Scientist: The target is a bacterial HEPN domain-containing protein: MKLSEEERNLVVVHRLQKAKDTLREAKGNIDLGYWHTAANRLYYACYYATSALLIKYEHSPQTHSGVIGLFGEHFVSKGIVSKEAGKLYRKLFELRQTGDYNDWINIEAADIQPLVIPAEEYICLLEKLILTKPIPTSPIP

The starting design is a 91-residue minibinder: QTLLEQLREGADRLEAKFRLVFKAFLTGAVLPEEELNEAIEIKDAALALVEYIDDELMDLLTEEEFLAYLKFIYYAEYAEDFIEIYIKQNQ

In silico complex, binder last:
Amino acid sequence: MKLSEEERNLVVVHRLQKAKDTLREAKGNIDLGYWHTAANRLYYACYYATSALLIKYEHSPQTHSGVIGLFGEHFVSKGIVSKEAGKLYRKLFELRQTGDYNDWINIEAADIQPLVIPAEEYICLLEKLILTKPIPTSPIP
Amino acid sequence: QTLLEQLREGADRLEAKFRLVFKAFLTGAVLPEEELNEAIEIKDAALALVEYIDDELMDLLTEEEFLAYLKFIYYAEYAEDFIEIYIKQNQ
């Protein structure tokens, strides 16, 4: 099902703001030493920005792992964003899976702190792509 | 009632709710508190079901159930989006 253009624009703006709010939550949890929660929030901050970008370009979001594939196919492989951005997003997804499903695996400061600035830059990059005029792309089948 | 029927009917209910909430947002109408609360309850129940299916049933879904489930997830997330958008406008 497709949203109308008006609905899509509102969802895109809302999810982009939600990404920024969630990034602040991640930083707050880092300041408190809550590393598992920080991993969760950092992933979701990037997820909300990524899903906003996909919705703007009318790509149908799927499961969380499907979002990785769509982002890779339509933005990374076409050179619109760097391979490093794609690797970061996959790393955050994998780290969130570990933190959510395995209480016996510790996520520590060293696992999270190196990802904060890259995640912030990732969200900033996607915000610029969302707010600028559309970049020409091939039709999606 | 089968799981497939539940997912399809749930998606229809979610769509009705997010379109109702969006229409109120767009027109500046104020939803009766009971209607807003019902939309929130349906959205919350839907998101809880998504967690349950992901944790317990994902490997057991038929192809047809999986496709209905993707639509159900979409509509649950859109319901959440539009409820949040509406609430911000009316704060």

Where do they meet?

Colleague: Binder helix 3 lies against a target helix bearing Glu7, Leu10, Val11, His14, Arg15 and Lys18, and also reaches target Leu3, Tyr47 and the loop around Pro61. Binder helix 1 adds contacts with target Glu7 and Leu10. All structures and binding changes here are computed, not measured. Each variant is compared with the baseline, the best design up to that point.

Scientist: Take p.Phe18Ile + p.Ile73Asn + p.Tyr74Leu. Binder Phe18 in helix 1 grazes target Met1. In helix 3, Ile73 has no stable partner, while Tyr74 rests on target Ser60 and Pro61 and hydrogen-bonds to the Ser60 backbone.

Colleague: Predicted affinity increases greatly, and this becomes the baseline. Asn73 hydrogen-bonds to the backbone of target Gln62, Leu74 only brushes Pro61, and Ile18 has no lasting contact. An amide plausibly suits exposed loop backbone, though no single edit can be credited.

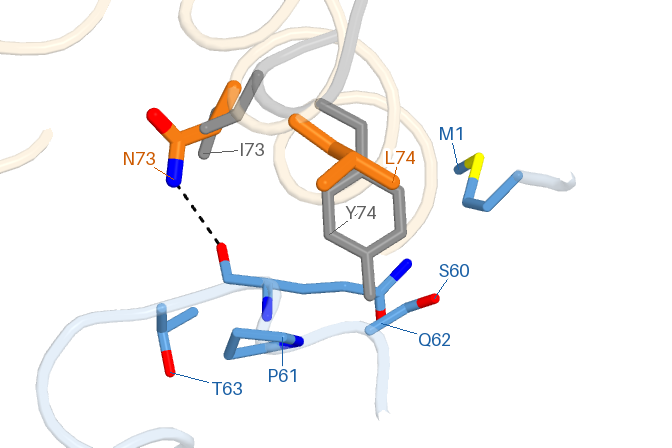
Edits p.Tyr74Leu + p.Ile73Asn near target Ser60, Pro61 and Gln62, with old side chains gray, new ones orange and target residues blue. Here and below, any dashes link polar atoms that lie close in one sampled model; only those that persist from model to model count as bonds in the text.

Scientist: What about p.Leu26Asn + p.Glu84Trp + p.Ile85Val? Leu26 in helix 1 skims target Glu6. In helix 3, Glu84 hydrogen-bonds to target His14 and pairs with Lys18, and Ile85 covers target Leu10 and His14.

Colleague: That variant ranks worse. Asn26 still skims Glu6, Trp84 lies against target His14 and Gln17 without the polar bonds, and Val85 retains only Leu10. Binder Arg19 also loses its salt bridge to target Glu7. Thinner packing and lost charge pairs may both contribute.

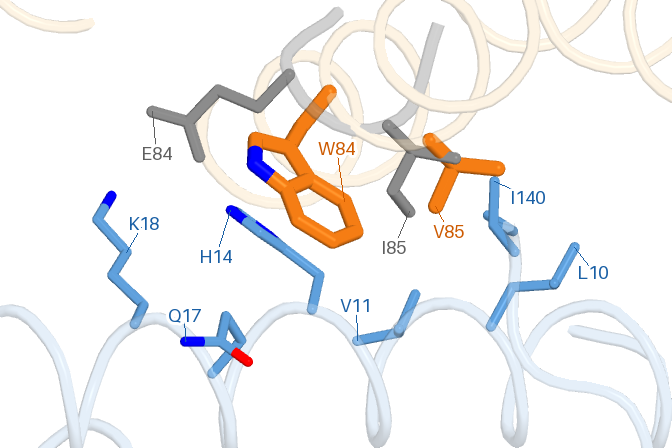
Edits p.Glu84Trp + p.Ile85Val beside target Leu10, His14, Gln17 and Lys18.

Scientist: And p.Phe22Lys + p.Lys71Leu? Phe22 in helix 1 sits against target Glu6, Glu7 and Leu10, while Lys71 in helix 3 has no regular partner.

Colleague: Predicted affinity is essentially unchanged, so the baseline stays. Lys22 forms a salt bridge with target Glu7 as binder Arg19 loses its own, perhaps just trading one for another. Leu71 grazes target Gln62.

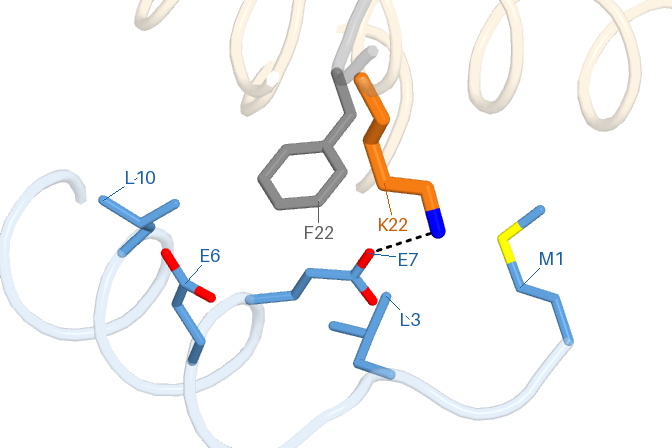
Edit p.Phe22Lys with target Glu6, Glu7 and Leu10.

Scientist: How does p.Glu77Met + p.Tyr78Leu fare? In helix 3, Glu77 makes a salt bridge to target Arg15 and a hydrogen bond to Tyr47, and Tyr78 leans on target Leu3.

Colleague: It is predicted to diminish binding sharply. Leu78 still meets Leu3, but Met77 only skims target Arg15, Tyr47 and Pro61, and binder Arg19 loses its salt bridge. Methionine cannot replace a carboxylate's polar bonds, a likely cause, although the edits are not separated.

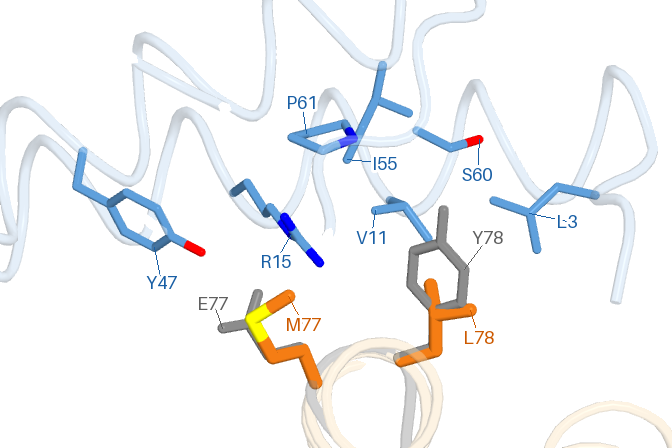
Edits p.Tyr78Leu + p.Glu77Met among target Leu3, Arg15 and Tyr47.

Scientist: Consider p.Phe82Tyr alone. Phe82 in helix 3 nestles among target Leu3, Glu7 and Val11.

Colleague: This is computed to be strongly unfavorable. Tyr82 keeps Glu7 and Val11 and hydrogen-bonds to the Glu7 backbone, but loses Leu3. The hydroxyl probably displaces the ring in a largely nonpolar spot, at a cost the new bond cannot repay.

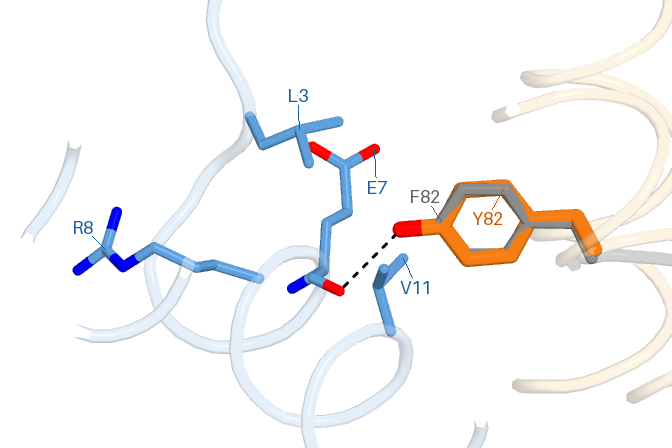
Edit p.Phe82Tyr against target Leu3, Glu7 and Val11.

Scientist: What of p.Tyr75Phe + p.Phe82Leu? Tyr75 in helix 3 touches target Met1, and Phe82 has the partners just described.

Colleague: Predicted affinity decreases. Phe75 keeps Met1, whereas Leu82 scarcely reaches target Val11, and nearby contacts rearrange. Leucine may be too small to fill the ring's space.

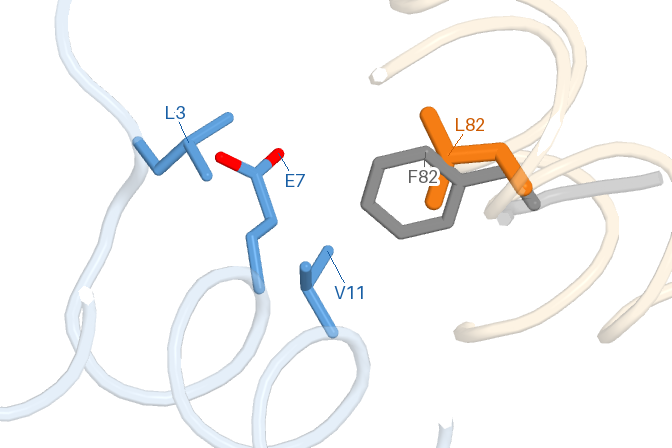
Edit p.Phe82Leu with target Leu3, Glu7 and Val11.

Scientist: And p.Tyr75Gln + p.Glu84Phe, replacing the tyrosine on target Met1 and the glutamate bonded to target His14 and Lys18?

Colleague: The pair ranks worse. Gln75 adds a hydrogen bond to the Met1 backbone, and Phe84 rests on His14 without either polar bond. Binder Asp81 picks up a hydrogen bond to His14, so with both gains and losses, the contacts give no clear explanation.

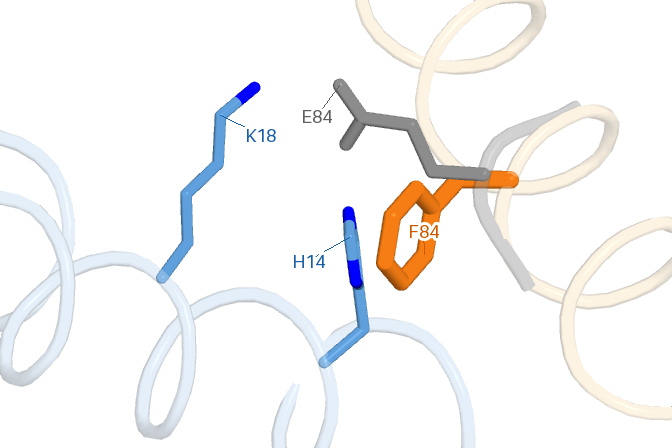
Edit p.Glu84Phe beside target His14 and Lys18.

Scientist: What happens with p.Leu70Gly? Leu70 in helix 3 presses against target Gln62.

Colleague: It is predicted to boost binding greatly and is carried forward. Gly70 hardly contacts Gln62, but binder Phe66 and Tyr69 now reach target Thr63, and binder Leu74 meets target Ser60. Glycine usually costs helix stability, yet removing this side chain seems to let the helix settle against the loop.

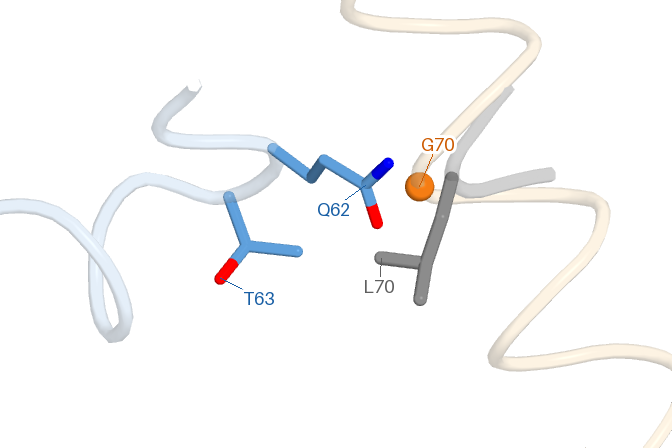
Edit p.Leu70Gly near target Gln62 and Thr63.

Scientist: How about p.Phe22Trp + p.Glu84Leu? Binder Phe22 still spans target Glu6, Glu7 and Leu10, and binder Glu84 still bonds to target His14 and Lys18.

Colleague: Together they rank far worse. Trp22 keeps the same partners and adds a hydrogen bond to Glu7, and the backbone of binder Asp54 gains one to target Tyr101. Leu84 touches His14 but forfeits the hydrogen bond and the Lys18 salt bridge. That loss may outweigh the gains, though the bulkier ring could share the blame.

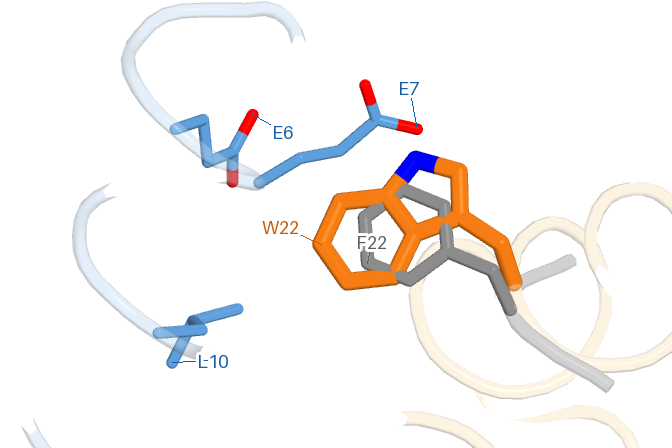
Edit p.Phe22Trp against target Glu6, Glu7 and Leu10.

Scientist: Then p.Gly70Glu, where the glycine only grazes target Gln62?

Colleague: Predicted affinity decreases. Glu70 lies against Gln62, and the neighbors' contacts with target Thr63 and Ser60 disappear. This supports the idea that bulk here, whether charged or nonpolar, props the surfaces apart.

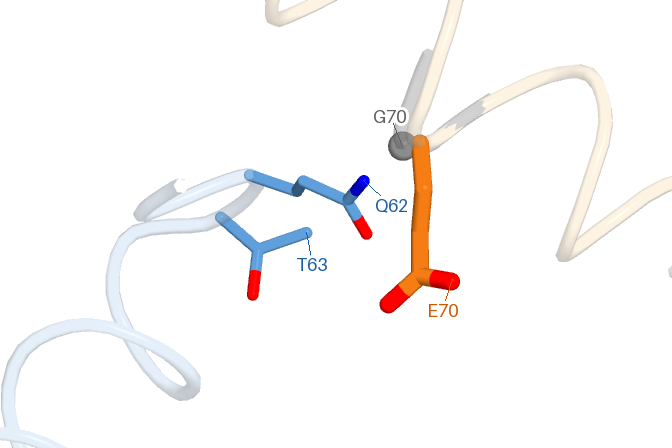
Edit p.Gly70Glu beside target Gln62 and Thr63.

Scientist: Take p.Phe22Leu + p.Glu84Arg, replacing the ring on target Glu6, Glu7 and Leu10 and the acid on target His14 and Lys18.

Colleague: It ranks about level with the baseline and is not kept. Leu22 contacts only Glu7, and Arg84 lies on His14 without the polar bonds. The contacts do not explain why reversing the charge is tolerated, but this variant argues against treating binder Glu84 as indispensable.

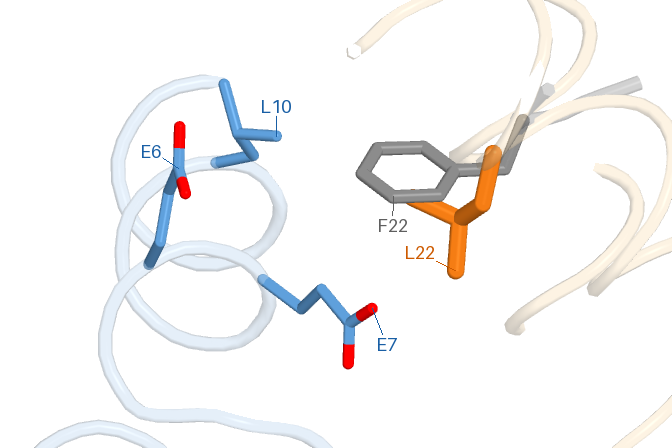
Edit p.Phe22Leu with target Glu6, Glu7 and Leu10.

Scientist: What does p.Ile18Arg + p.Tyr69Ser + p.Leu74Ser do? In this baseline, Ile18 of helix 1 touches target Met1. In helix 3, Tyr69 rests on target Thr63, and Leu74 on target Ser60 and Gln62.

Colleague: The combination is computed to be roughly neutral, so the baseline stands. Arg18 keeps Met1 and forms a salt bridge with target Glu7, Ser69 has no stable partner, and Ser74 retains only Gln62. A few other contacts lapse, while binder Tyr78 gains target Met1, Val11 and Ile55. The gains and losses may cancel.

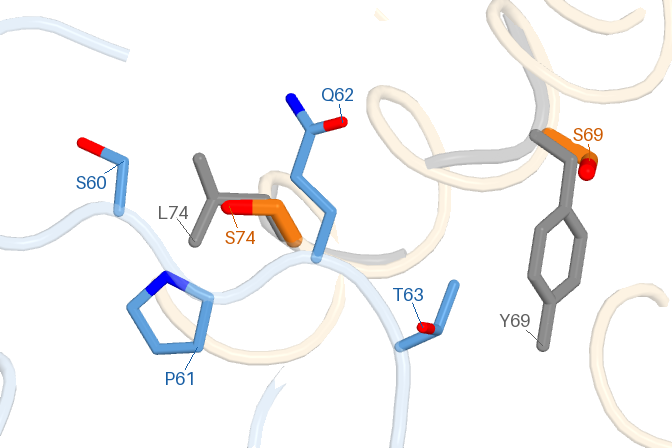
Edits p.Leu74Ser + p.Tyr69Ser along target Ser60, Pro61, Gln62 and Thr63.

Scientist: And p.Phe82Tyr on the baseline that carries Gly70? Binder Phe82 again sits among target Leu3, Glu7 and Val11.

Colleague: Here too it is predicted to diminish binding. Tyr82 hydrogen-bonds to the Glu7 backbone, but its ring rests only on Val11. Seeing this in both backgrounds suggests that the spot prefers a purely nonpolar ring.

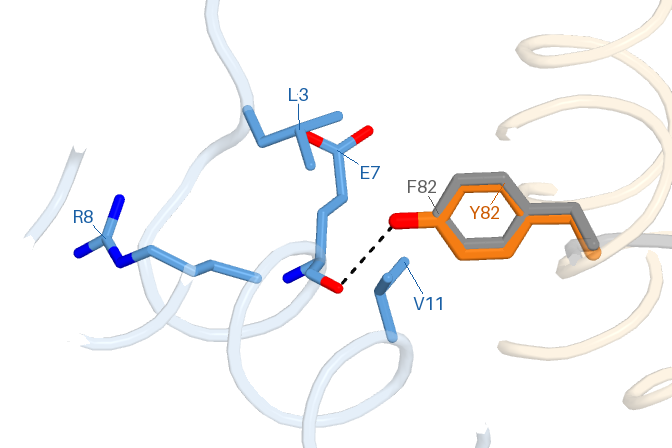
Edit p.Phe82Tyr among target Leu3, Glu7, Arg8 and Val11.

Scientist: Consider p.Tyr75Val. Binder Tyr75 now lies against target Met1 and hydrogen-bonds to its backbone.

Colleague: Predicted affinity holds about steady, and the edit is not adopted. Valine has no hydroxyl for that bond but still touches Met1, and binder Tyr78 picks up target Met1 and Val11, which may compensate.

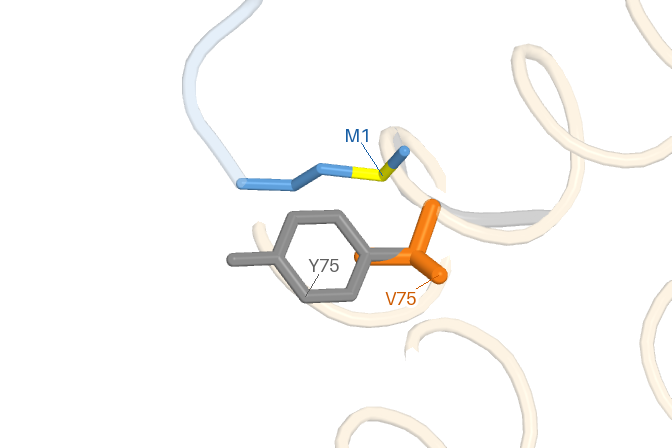
Edit p.Tyr75Val next to target Met1.

Scientist: What about p.Lys88Ile? Lys88, near the end of helix 3, just brushes target His14.

Colleague: The ranking hardly moves, and the baseline stays. Ile88 makes the same glancing contact, so the position is probably too peripheral for a swap from charged to nonpolar to matter.

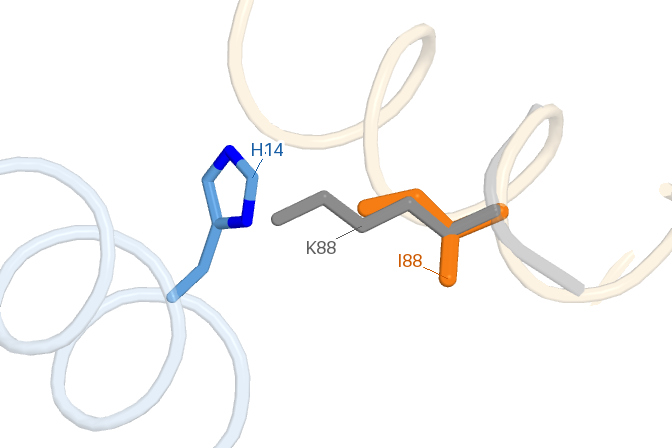
Edit p.Lys88Ile near target His14.

Scientist: And p.Leu67Ile, where the helix 3 leucine skims target Gln62?

Colleague: No real change in binding is predicted, so leucine remains. Ile67 also only skims Gln62, and exchanging similar nonpolar side chains at the rim presumably alters little.

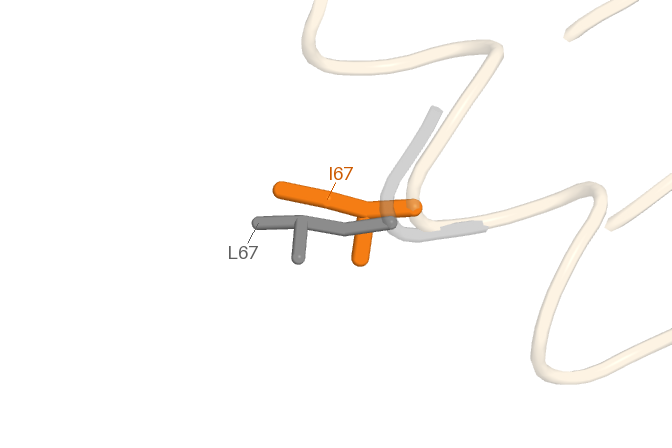
Edit p.Leu67Ile, with no target residue close enough to be drawn.

Scientist: How does p.Asn73Gln + p.Glu80Ser fare? In helix 3, Asn73 hydrogen-bonds to the backbone of target Gln62, and Glu80 forms a salt bridge with target Lys18.

Colleague: This variant is computed to be unfavorable. The longer Gln73 bonds to target His64 instead, Ser80 scarcely reaches Lys18, and binder Leu74 leaves target Ser60. The redirected amide, the missing charge pair or both could be responsible.

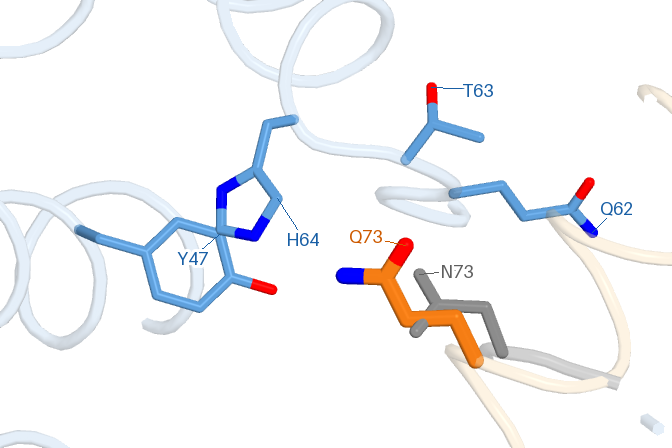
Edit p.Asn73Gln with target Tyr47, Gln62, Thr63 and His64.

Scientist: What of p.Phe22Ala + p.Asp54Glu? Binder Phe22 covers target Glu6, Glu7 and Leu10, and Asp54 in helix 2 makes a salt bridge to target Arg96.

Colleague: Predicted affinity increases, and both edits are carried forward. Ala22 touches only Glu7, while binder Leu26 and Phe82 now reach target Leu10. Glu54 keeps the Arg96 salt bridge. Removing the ring may let its neighbors close in, or the longer acid may pair more comfortably, but neither edit is tested alone.

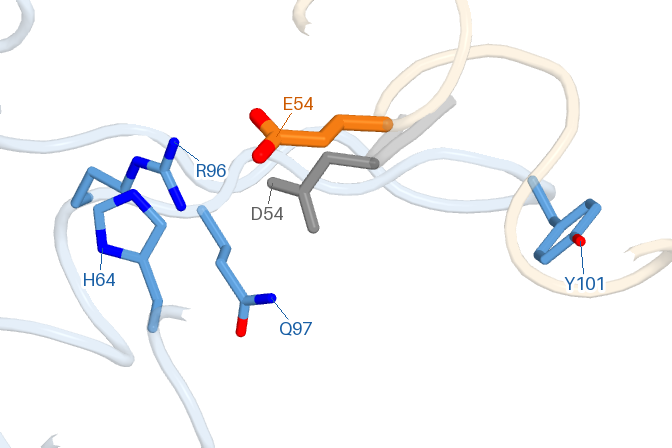
Edit p.Asp54Glu near target His64, Arg96, Gln97 and Tyr101.

Scientist: Which design ranks best overall?

Colleague: The one combining p.Phe18Ile + p.Phe22Ala + p.Asp54Glu + p.Leu70Gly + p.Ile73Asn + p.Tyr74Leu. It ranks far better than the start, and its interface is predicted with confidence. Its sequence is: QTLLEQLREGADRLEAKIRLVAKAFLTGAVLPEEELNEAIEIKDAALALVEYIEDELMDLLTEEEFLAYGKFNLYAEYAEDFIEIYIKQNQ

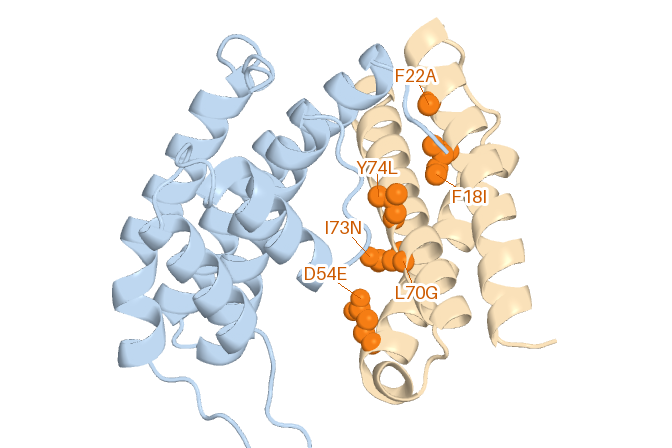
The final complex, with the target pale blue, the binder pale orange and side chains that differ from the start as orange spheres.

Scientist: So what does this target want from a binder?

Colleague: The predictions favor an interface carried mainly by helix 3, with an acidic patch beside a nonpolar one. Binder Glu77 and Asp81 pair with target Arg15, and binder Glu80 and Glu84 with target Lys18. Every variant that puts an uncharged residue at binder position 77, 80 or 84 ranks worse, though each carries other edits, and one with Arg84 holds level. Alongside, binder Tyr78, Phe82 and Ile85 cover target Leu3, Leu10 and Val11. The clearest preference is for phenylalanine at 82, where even an added hydroxyl is computed to be unfavorable.

Against the target loop from Ser60 to Thr63, the predictions favor glycine at binder position 70 and, less certainly, asparagine at 73 to bond with the loop backbone. Binder position 22 needs no large ring, and alanine there is favored together with Glu54 facing target Arg96. Binder positions 67, 75 and 88 tolerate the single edits tried. The things to avoid are bulk at 70, tyrosine and probably leucine at 82, and neutralizing the acidic patch. A new hydrogen bond is no assurance of higher predicted affinity when it displaces good packing.